A glutamate set among aromatic side chains marked the site on the target, enterobactin synthase component D from Xanthomonas. The binder was a nanobody, numbered here sequentially rather than by an antibody scheme. All structures, and all gains or losses in binding, were computed rather than measured.

Target sequence: MQIATGNAREPIWPKTAVGSISHTHRLAMSAVAPADRWRGIGIDLEHLADPDAQAALRARVVNASELALLQTLHDAGDATLDALLTLVFSAKESLFKASFAVVGRYFDFSAEQVTGVNVAAGCLQLRLCESLCPSLPADHLCPVGFGWVDPQTVVTYRVW

Starting nanobody: QVQLVESGGGSVQAGGSLRLSCAASGSTSSLLGMAWFRQAPGKGREGVAVIYRGLILVDAVKGRFTISQDNAKNTLYLQMNSLKPEDTAMYYCAARSSTIGLRYFFDPEEYDYWGQGTQVTVSS

Predicted structure:
């Protein structure tokens, strides 16, 4: 399957497929799935946040209840706070990418609420805080899978 | 396609303020992020501030600057306060319609659309 790139560096997927790409300066990934079985797919690769990015994530990407959840996981020894913040940013990106073809509009990180993280199983739960479209109503639960490519790089993915 | 047009540049005394505007037109509903960059003579383009899906990042050295955009996301603003001669540069508006990783928000190569720039000159 050959992927064409549009004028804004967007991939143009064949009508028979849904897909997603992501990269860091060292790594690139793509994922493709049959469009007759799947509505969308999103993947995201992220390096751990530096201090300036952590401050921005705390201010704009997570709310107080999400931060409290992440702090609880950190205090329990499940992961560092920078890893958890990076993970949540990446998961919200993967959900955005997976749903964009159906939703067809921009939505902020505040439309997505983390309600649980299972670090051992590599899964976190997102809940929609608003209706994005008829098939993605408010309170819809959107699981996102994740794993570590190396100690400083997380990958997240959502297919639906 | 998206077109970006900056305005609001000019000459100002040190300590003064300027507000830059960037009007976006065309397929603007597809934009995920917008940013201000600047370029002093003989230097590369450096990031000043970014808005991406509600995430706001400002270069800490430029803490005197505030980025904002209107509800329609058609106009981006840069409020520049307490200006210094070192802020003298061509200021560029940039935009992108795709996602971006945490480490690349200030990388000019990650932005798809650029304005022509507006000159800011700060005299001592």

That glutamate, target E93, initially met two residues of the binder's CDR2 loop, forming a hydrogen bond with Y52 and a salt bridge with R53. From CDR3, L102 reached a hydrophobic patch around target F89, while Y104 lay against target T24 and H25. Each trial applied swaps to the parent, the best binder so far, and these were carried forward only if the prediction improved.

## Trial 1

With G54→A/S98→P/L102→T, the binder was predicted to bind far less strongly than the parent. No reliable pose emerged. In the parent, G54 and S98 only grazed the target, whereas L102 packed against target A49, L57 and F89. Threonine is shorter and more polar and may have covered this patch poorly, although proline could also have distorted CDR3.

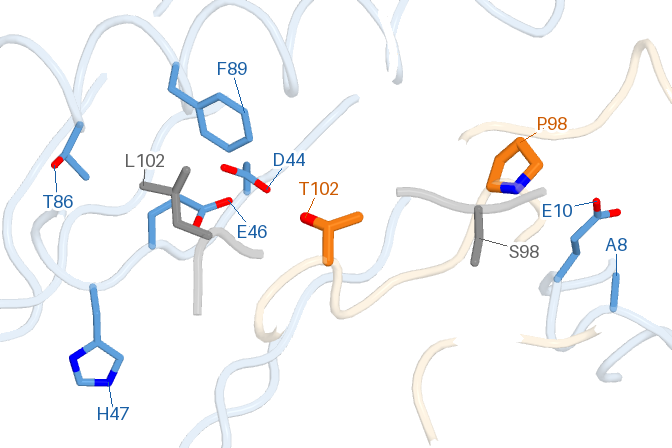
L102→T and S98→P are overlaid on the parent's pose, with old side chains in gray, new ones in orange and target residues, including A8, E46 and F89, in blue. The close-ups each come from a single predicted structure, whose polar contacts are dashed; the text counts only contacts that most of the models share.

## Trial 2

Once G54→A/I56→V/T99→S was present, the binder's modelled hold loosened sharply. The variant could not be placed with confidence. Binder I56 had rested on target R60, and binder T99 on target E93, F96 and K97. Both replacements removed a carbon and may have thinned the packing, but the contacts did not readily explain so large a loss.

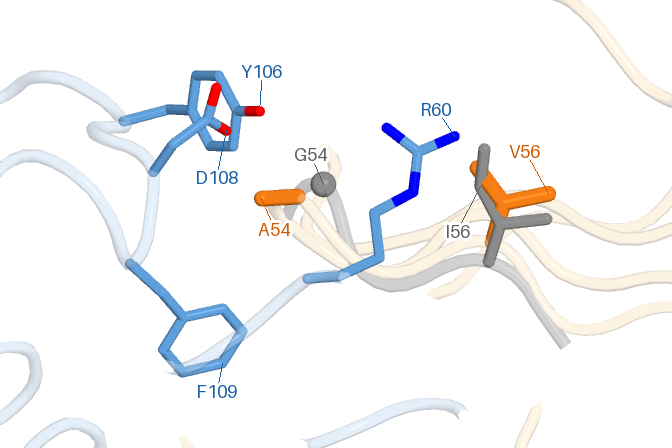
G54→A and I56→V are shown on the parent's pose near target R60, Y106 and D108.

## Trial 3

Predicted affinity after R53→G/Y104→D stood far below that of the parent. Binder R53 had formed salt bridges with target E93 and E112, hydrogen-bonded to the backbone of F107 and packed among the site's aromatic rings. Glycine could supply none of this, and aspartate removed the binder's ring from target T24 and H25. Either change could explain why no dependable pose remained.

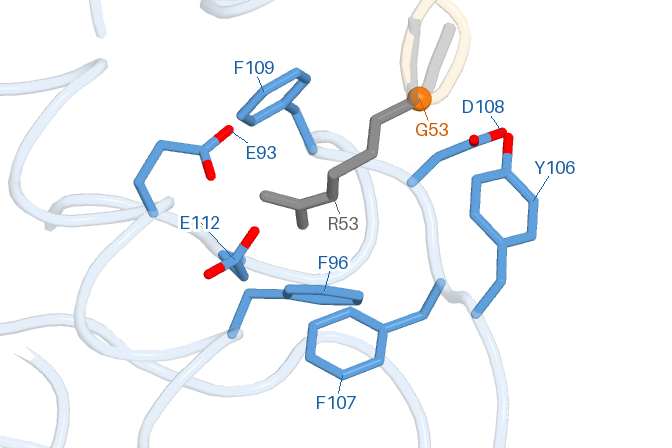
R53→G is laid onto the parent's pose beside target E93, F96, F107 and E112.

## Trial 4

When G54→D/Y104→R was introduced, the computed verdict for binding was severe impairment. The complex had no well-defined arrangement. Aspartate would have brought a negative charge near target D108, suggesting repulsion, while a flexible, charged arginine may have been a poor substitute for tyrosine against target T24 and H25.

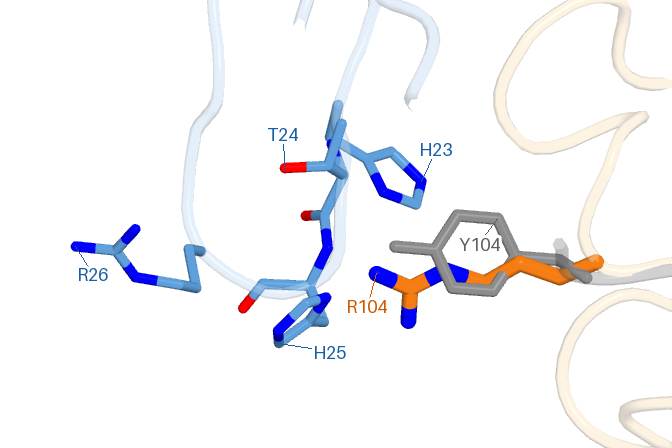
Y104→R is superimposed on the parent's pose near target H23, T24, H25 and R26.

## Trial 5

Edited by G54→K/R103→L, the binder was expected to bind more strongly. Where glycine had made little contact, K54 formed a salt bridge with target D108, and its backbone hydrogen-bonded to target R60. Binder L103 packed against target H47 as arginine had. The charge pairing was a plausible source of the gain, though neither swap was tested alone. Both passed into the new parent.

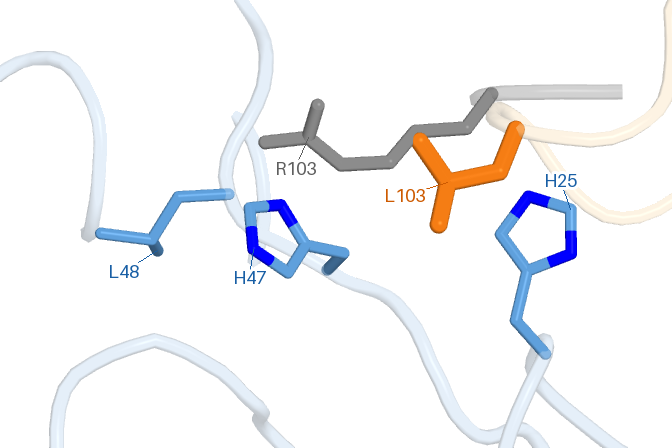
R103→L is shown beside target H25, H47 and L48.

## Trial 6

With L32→Y/L57→D in place, the predicted hold on the target loosened. In CDR1, Y32 kept leucine's contact with target F96 and added a backbone hydrogen bond to target Y106. However, binder D57 gave up the packing on target A56, and binder R53 no longer packed against target D108. Trading a nonpolar contact for an unpaired carboxylate may have outweighed the new bond.

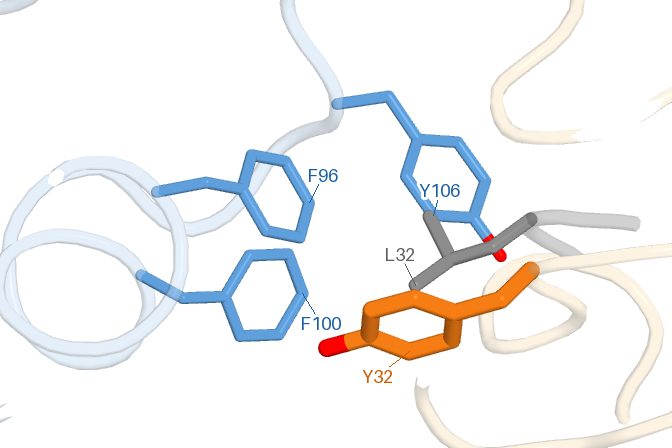
L32→Y is shown with target F96, F100 and Y106.

## Trial 7

Computed affinity after K54→E/L102→G/Y104→Q/E110→Y fell far below the parent's. Binder E54 replaced the salt bridge to target D108 with neighbouring like charges, and G102 kept its backbone hydrogen bond to target E46 but lost its hydrophobic packing. The pose shifted, with binder L103 moving onto target F89 and binder Y110 taking over the former contacts of Y104. These rearrangements apparently could not offset the losses.

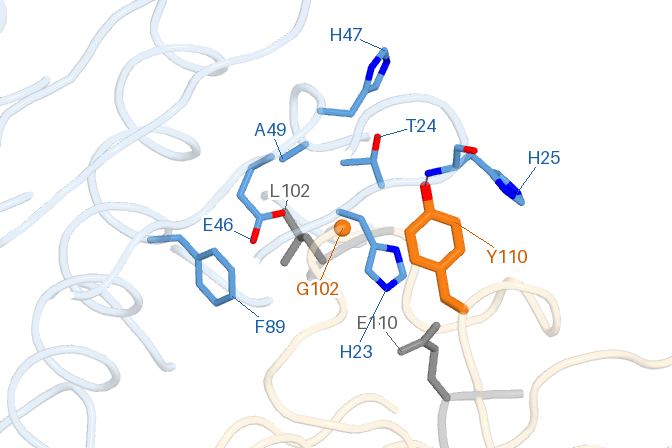
L102→G and E110→Y are shown among target T24, H25, E46 and F89.

## Trial 8

For G33→A/L55→Q/I56→L, the predicted result was improved binding. Binder L55 had packed against target A56, R60 and V61, and its neighbour L56 now covered that surface. The amide of Q55 instead hydrogen-bonded to the target backbone at R60, F109 and S110, while binder A33 made no lasting contact. CDR2 thus seemed to gain polar bonds without abandoning the nonpolar patch. This variant became the parent.

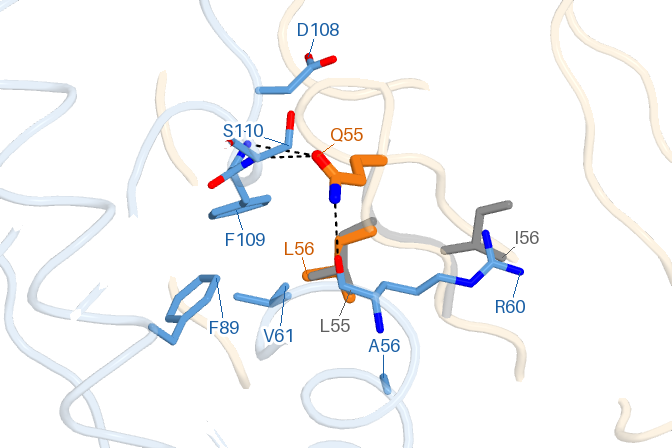
L55→Q and I56→L are shown near target A56, R60, V61 and F109, with the old binder laid onto the new pose.

## Trial 9

Carrying S29→G/V58→F/Y104→L/Y113→G, the binder was predicted to bind more strongly. The larger F58 packed against target A53 and A56, on a helix that valine had only brushed. Binder L104 lost tyrosine's hydrogen bond but lay across target H23, T24 and H25. Neither new glycine made appreciable contact, so broader packing was the likeliest explanation. All four swaps were carried forward.

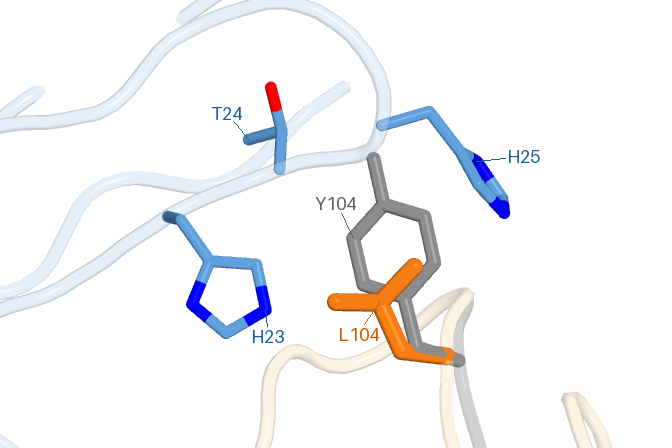
Y104→L is shown against target H23, T24 and H25.

## Trial 10

Once S30→G/R53→K/F58→Y was present, the computed hold weakened greatly. No credible pose was found. Lysine kept the charge of binder R53 but lacked its flat guanidinium group, which may have been needed to engage target E93, E112 and the F107 backbone together. Added flexibility in CDR1, or a hydroxyl near target A53 and A56, could also have contributed.

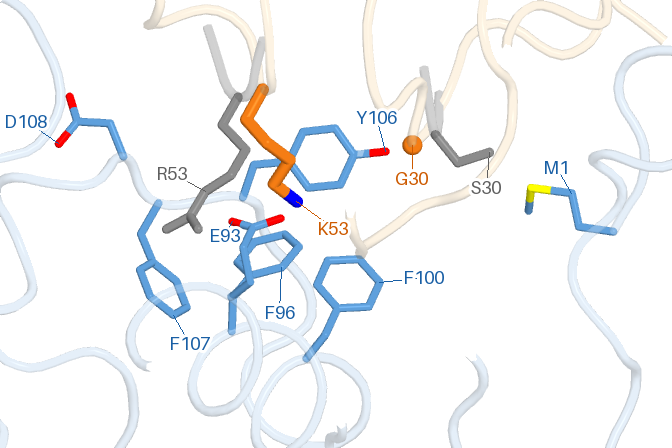
R53→K and S30→G are overlaid on the parent's pose near target E93, F96, Y106 and F107.

## Trial 11

Modelled affinity after S30→T/Y52→A/R96→N/S97→E stood far below that of the parent. The binder's placement became uncertain. Its R96 and S97 had been peripheral, but Y52 had hydrogen-bonded to target E93 and packed against target F109. Alanine removed both hydroxyl and ring, making it a likely, though unisolated, cause.

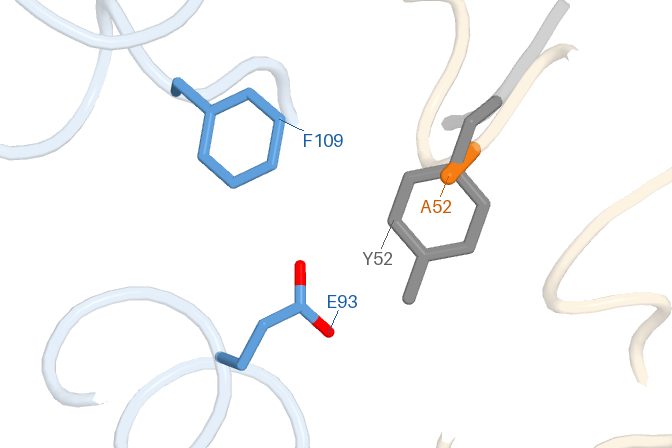
Y52→A is shown beside target E93 and F109.

## Trial 12

When S98→W/G101→Y/E110→Y/D112→W was introduced, the prediction was impaired binding. The aromatic residues added contacts, with W98 spreading over target R9 to P11, F96 and F100, and Y101 reaching target T24, E46 and H47. Yet binder position 110 lost its hydrogen bond to target H23, and binder L104 came away from target H23 and T24. The added bulk may have displaced better-fitting interactions.

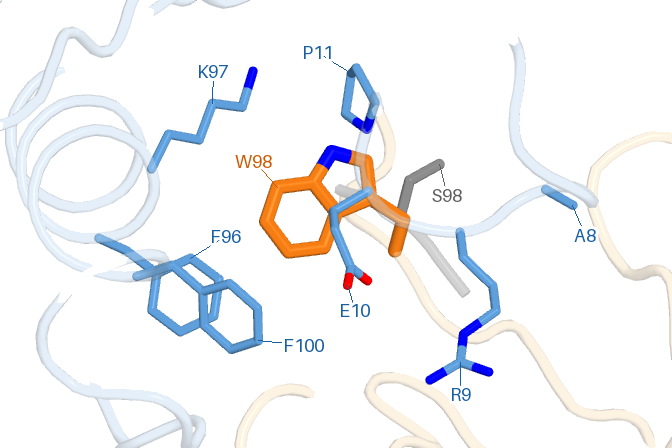
S98→W is shown among target R9, E10, P11, F96 and F100.

## Trial 13

With I100→F/L104→G, the binder was expected to bind much less strongly. Binder F100 made no more contact than isoleucine had, while G104 no longer covered target H23, T24 and H25. In CDR2, Q55 lost its bond to target R60 and F58 left target A53. Removing the leucine may therefore have loosened the interface beyond its own patch.

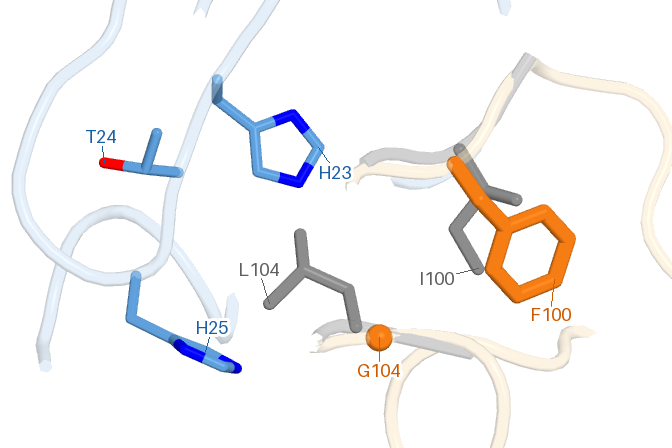
L104→G and I100→F are shown with target H23, T24 and H25.

## Trial 14

With L31→Y/R53→Y/L104→F/D107→Y in place, the predicted hold loosened drastically. Modelling gave no trustworthy pose. Binder L31 and D107 had scarcely met the target, and F104 remained hydrophobic. Suspicion therefore fell mainly on Y53, whose neutral ring could not reproduce arginine's salt bridges to target E93 and E112.

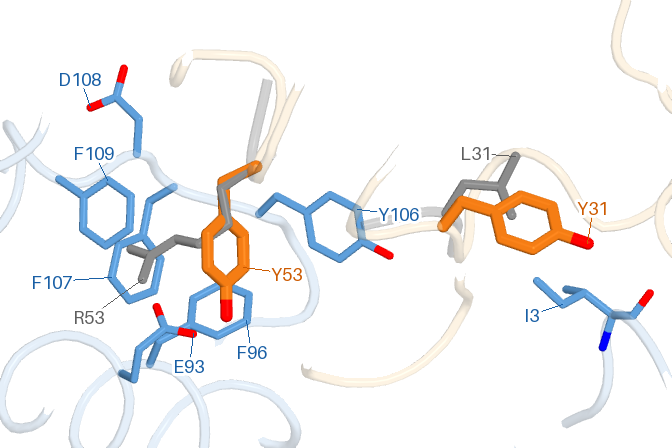
R53→Y and L31→Y are laid onto the parent's pose near target E93, F96, Y106 and F109.

## Trial 15

Predicted affinity after R53→N/S98→G/L103→S/D112→Y lay below the parent's. In a shifted pose, binder N53 kept the hydrogen bond to the target F107 backbone but lost arginine's salt bridges and packing. Binder S103 made a backbone hydrogen bond to target H25, and Y112 settled against target A8 and R9. These retained and added contacts may explain why the loss was milder than in other trials that replaced R53.

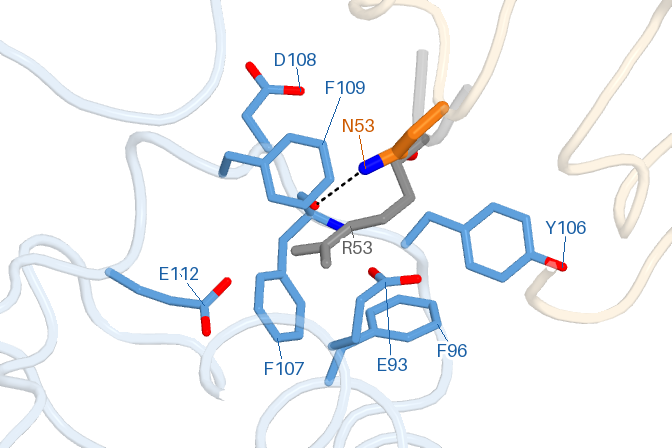
R53→N is shown with target E93, F96, F107 and E112.

## Trial 16

For Q55→P/S98→T/G101→D/L102→I, the computed verdict was severe impairment. No pose could be assigned reliably. Proline removed the binder amide that had bonded to the target R60 backbone, and aspartate would have placed an acid near target E46. Isoleucine, branched closer to the backbone than leucine, may also have fitted poorly against target F89. These effects could not be separated.

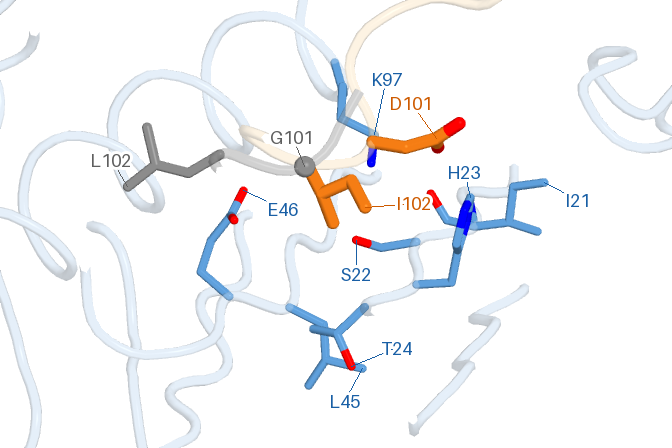
L102→I and G101→D are superimposed on the parent's pose near target H23, E46 and K97.

## Trial 17

Edited by L57→I/G101→S/L102→S, the binder was predicted to bind far less strongly. Its positions 57 and 101 made only marginal contact before and after. Binder S102 lay against target E46 but lost leucine's backbone hydrogen bond and its packing on target A49, A53, L57 and F89. As in trial 7, the pose shifted and binder L103 left target H47 for F89, apparently an inadequate replacement.

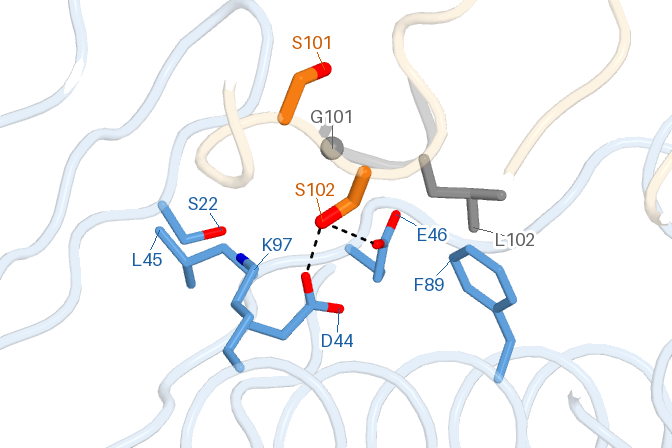
L102→S and G101→S are shown near target E46, F89 and K97, with the old binder laid onto the new pose.

## Trial 18

Once Y52→K/D107→Y was present, the modelled hold weakened sharply. No convincing complex formed. Lysine could in principle have paired with target E93, but it lacked the ring that had rested on target F109. Since binder D107 had only skimmed target H25, the loss of Y52 was the more probable cause, consistent with trial 11.

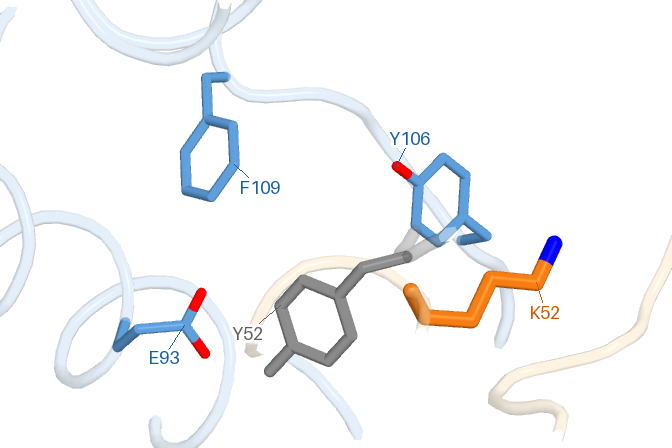
Y52→K is shown beside target E93, Y106 and F109.

## What the predictions favored

The best design came from trial 9 and combined its swaps with those of trials 5 and 8. It had a confidently modelled interface and was predicted to bind far more strongly than the starting nanobody.

Final nanobody: QVQLVESGGGSVQAGGSLRLSCAASGSTGSLLAMAWFRQAPGKGREGVAVIYRKQLLFDAVKGRFTISQDNAKNTLYLQMNSLKPEDTAMYYCAARSSTIGLLLFFDPEEYDGWGQGTQVTVSS

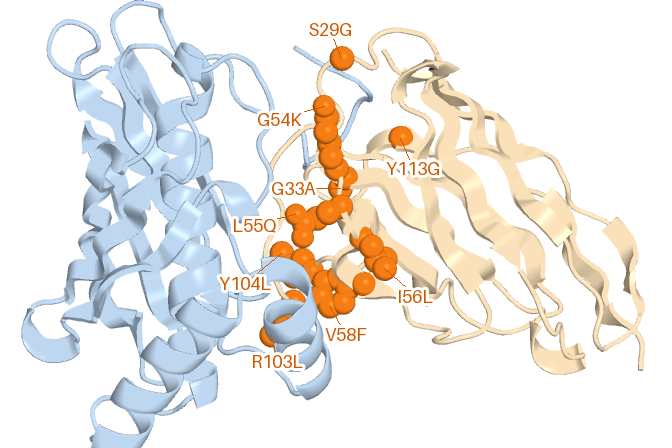
The final complex is shown with the target in pale blue, the binder in pale orange and side chains that differ from the start as orange spheres.

Every trial combined swaps, so preferences at single positions remained inferences. In CDR2, the predictions favored tyrosine at 52 and arginine at 53, both able to bond to target E93 while packing against neighbouring rings. They also favored an amide at binder position 55 to meet exposed target backbone, and hydrophobic residues at 56 and 58 along the target helix from A53 to R60. Lysine suited binder position 54, although in the final model it packed against target Y106 rather than pairing with D108.

In CDR3, the favored arrangement was a run of leucines, with L102 on the patch around target F89, L103 on target H47 and L104 across target H23 to H25. Binder E110 added a hydrogen bond to target H23. The predictions argued against replacing binder Y52, R53 or L102, even with close relatives, and against acids at 54 or glycine and strongly polar residues at 104. They also disfavored loading CDR3 with aromatic bulk at the expense of contacts already in place.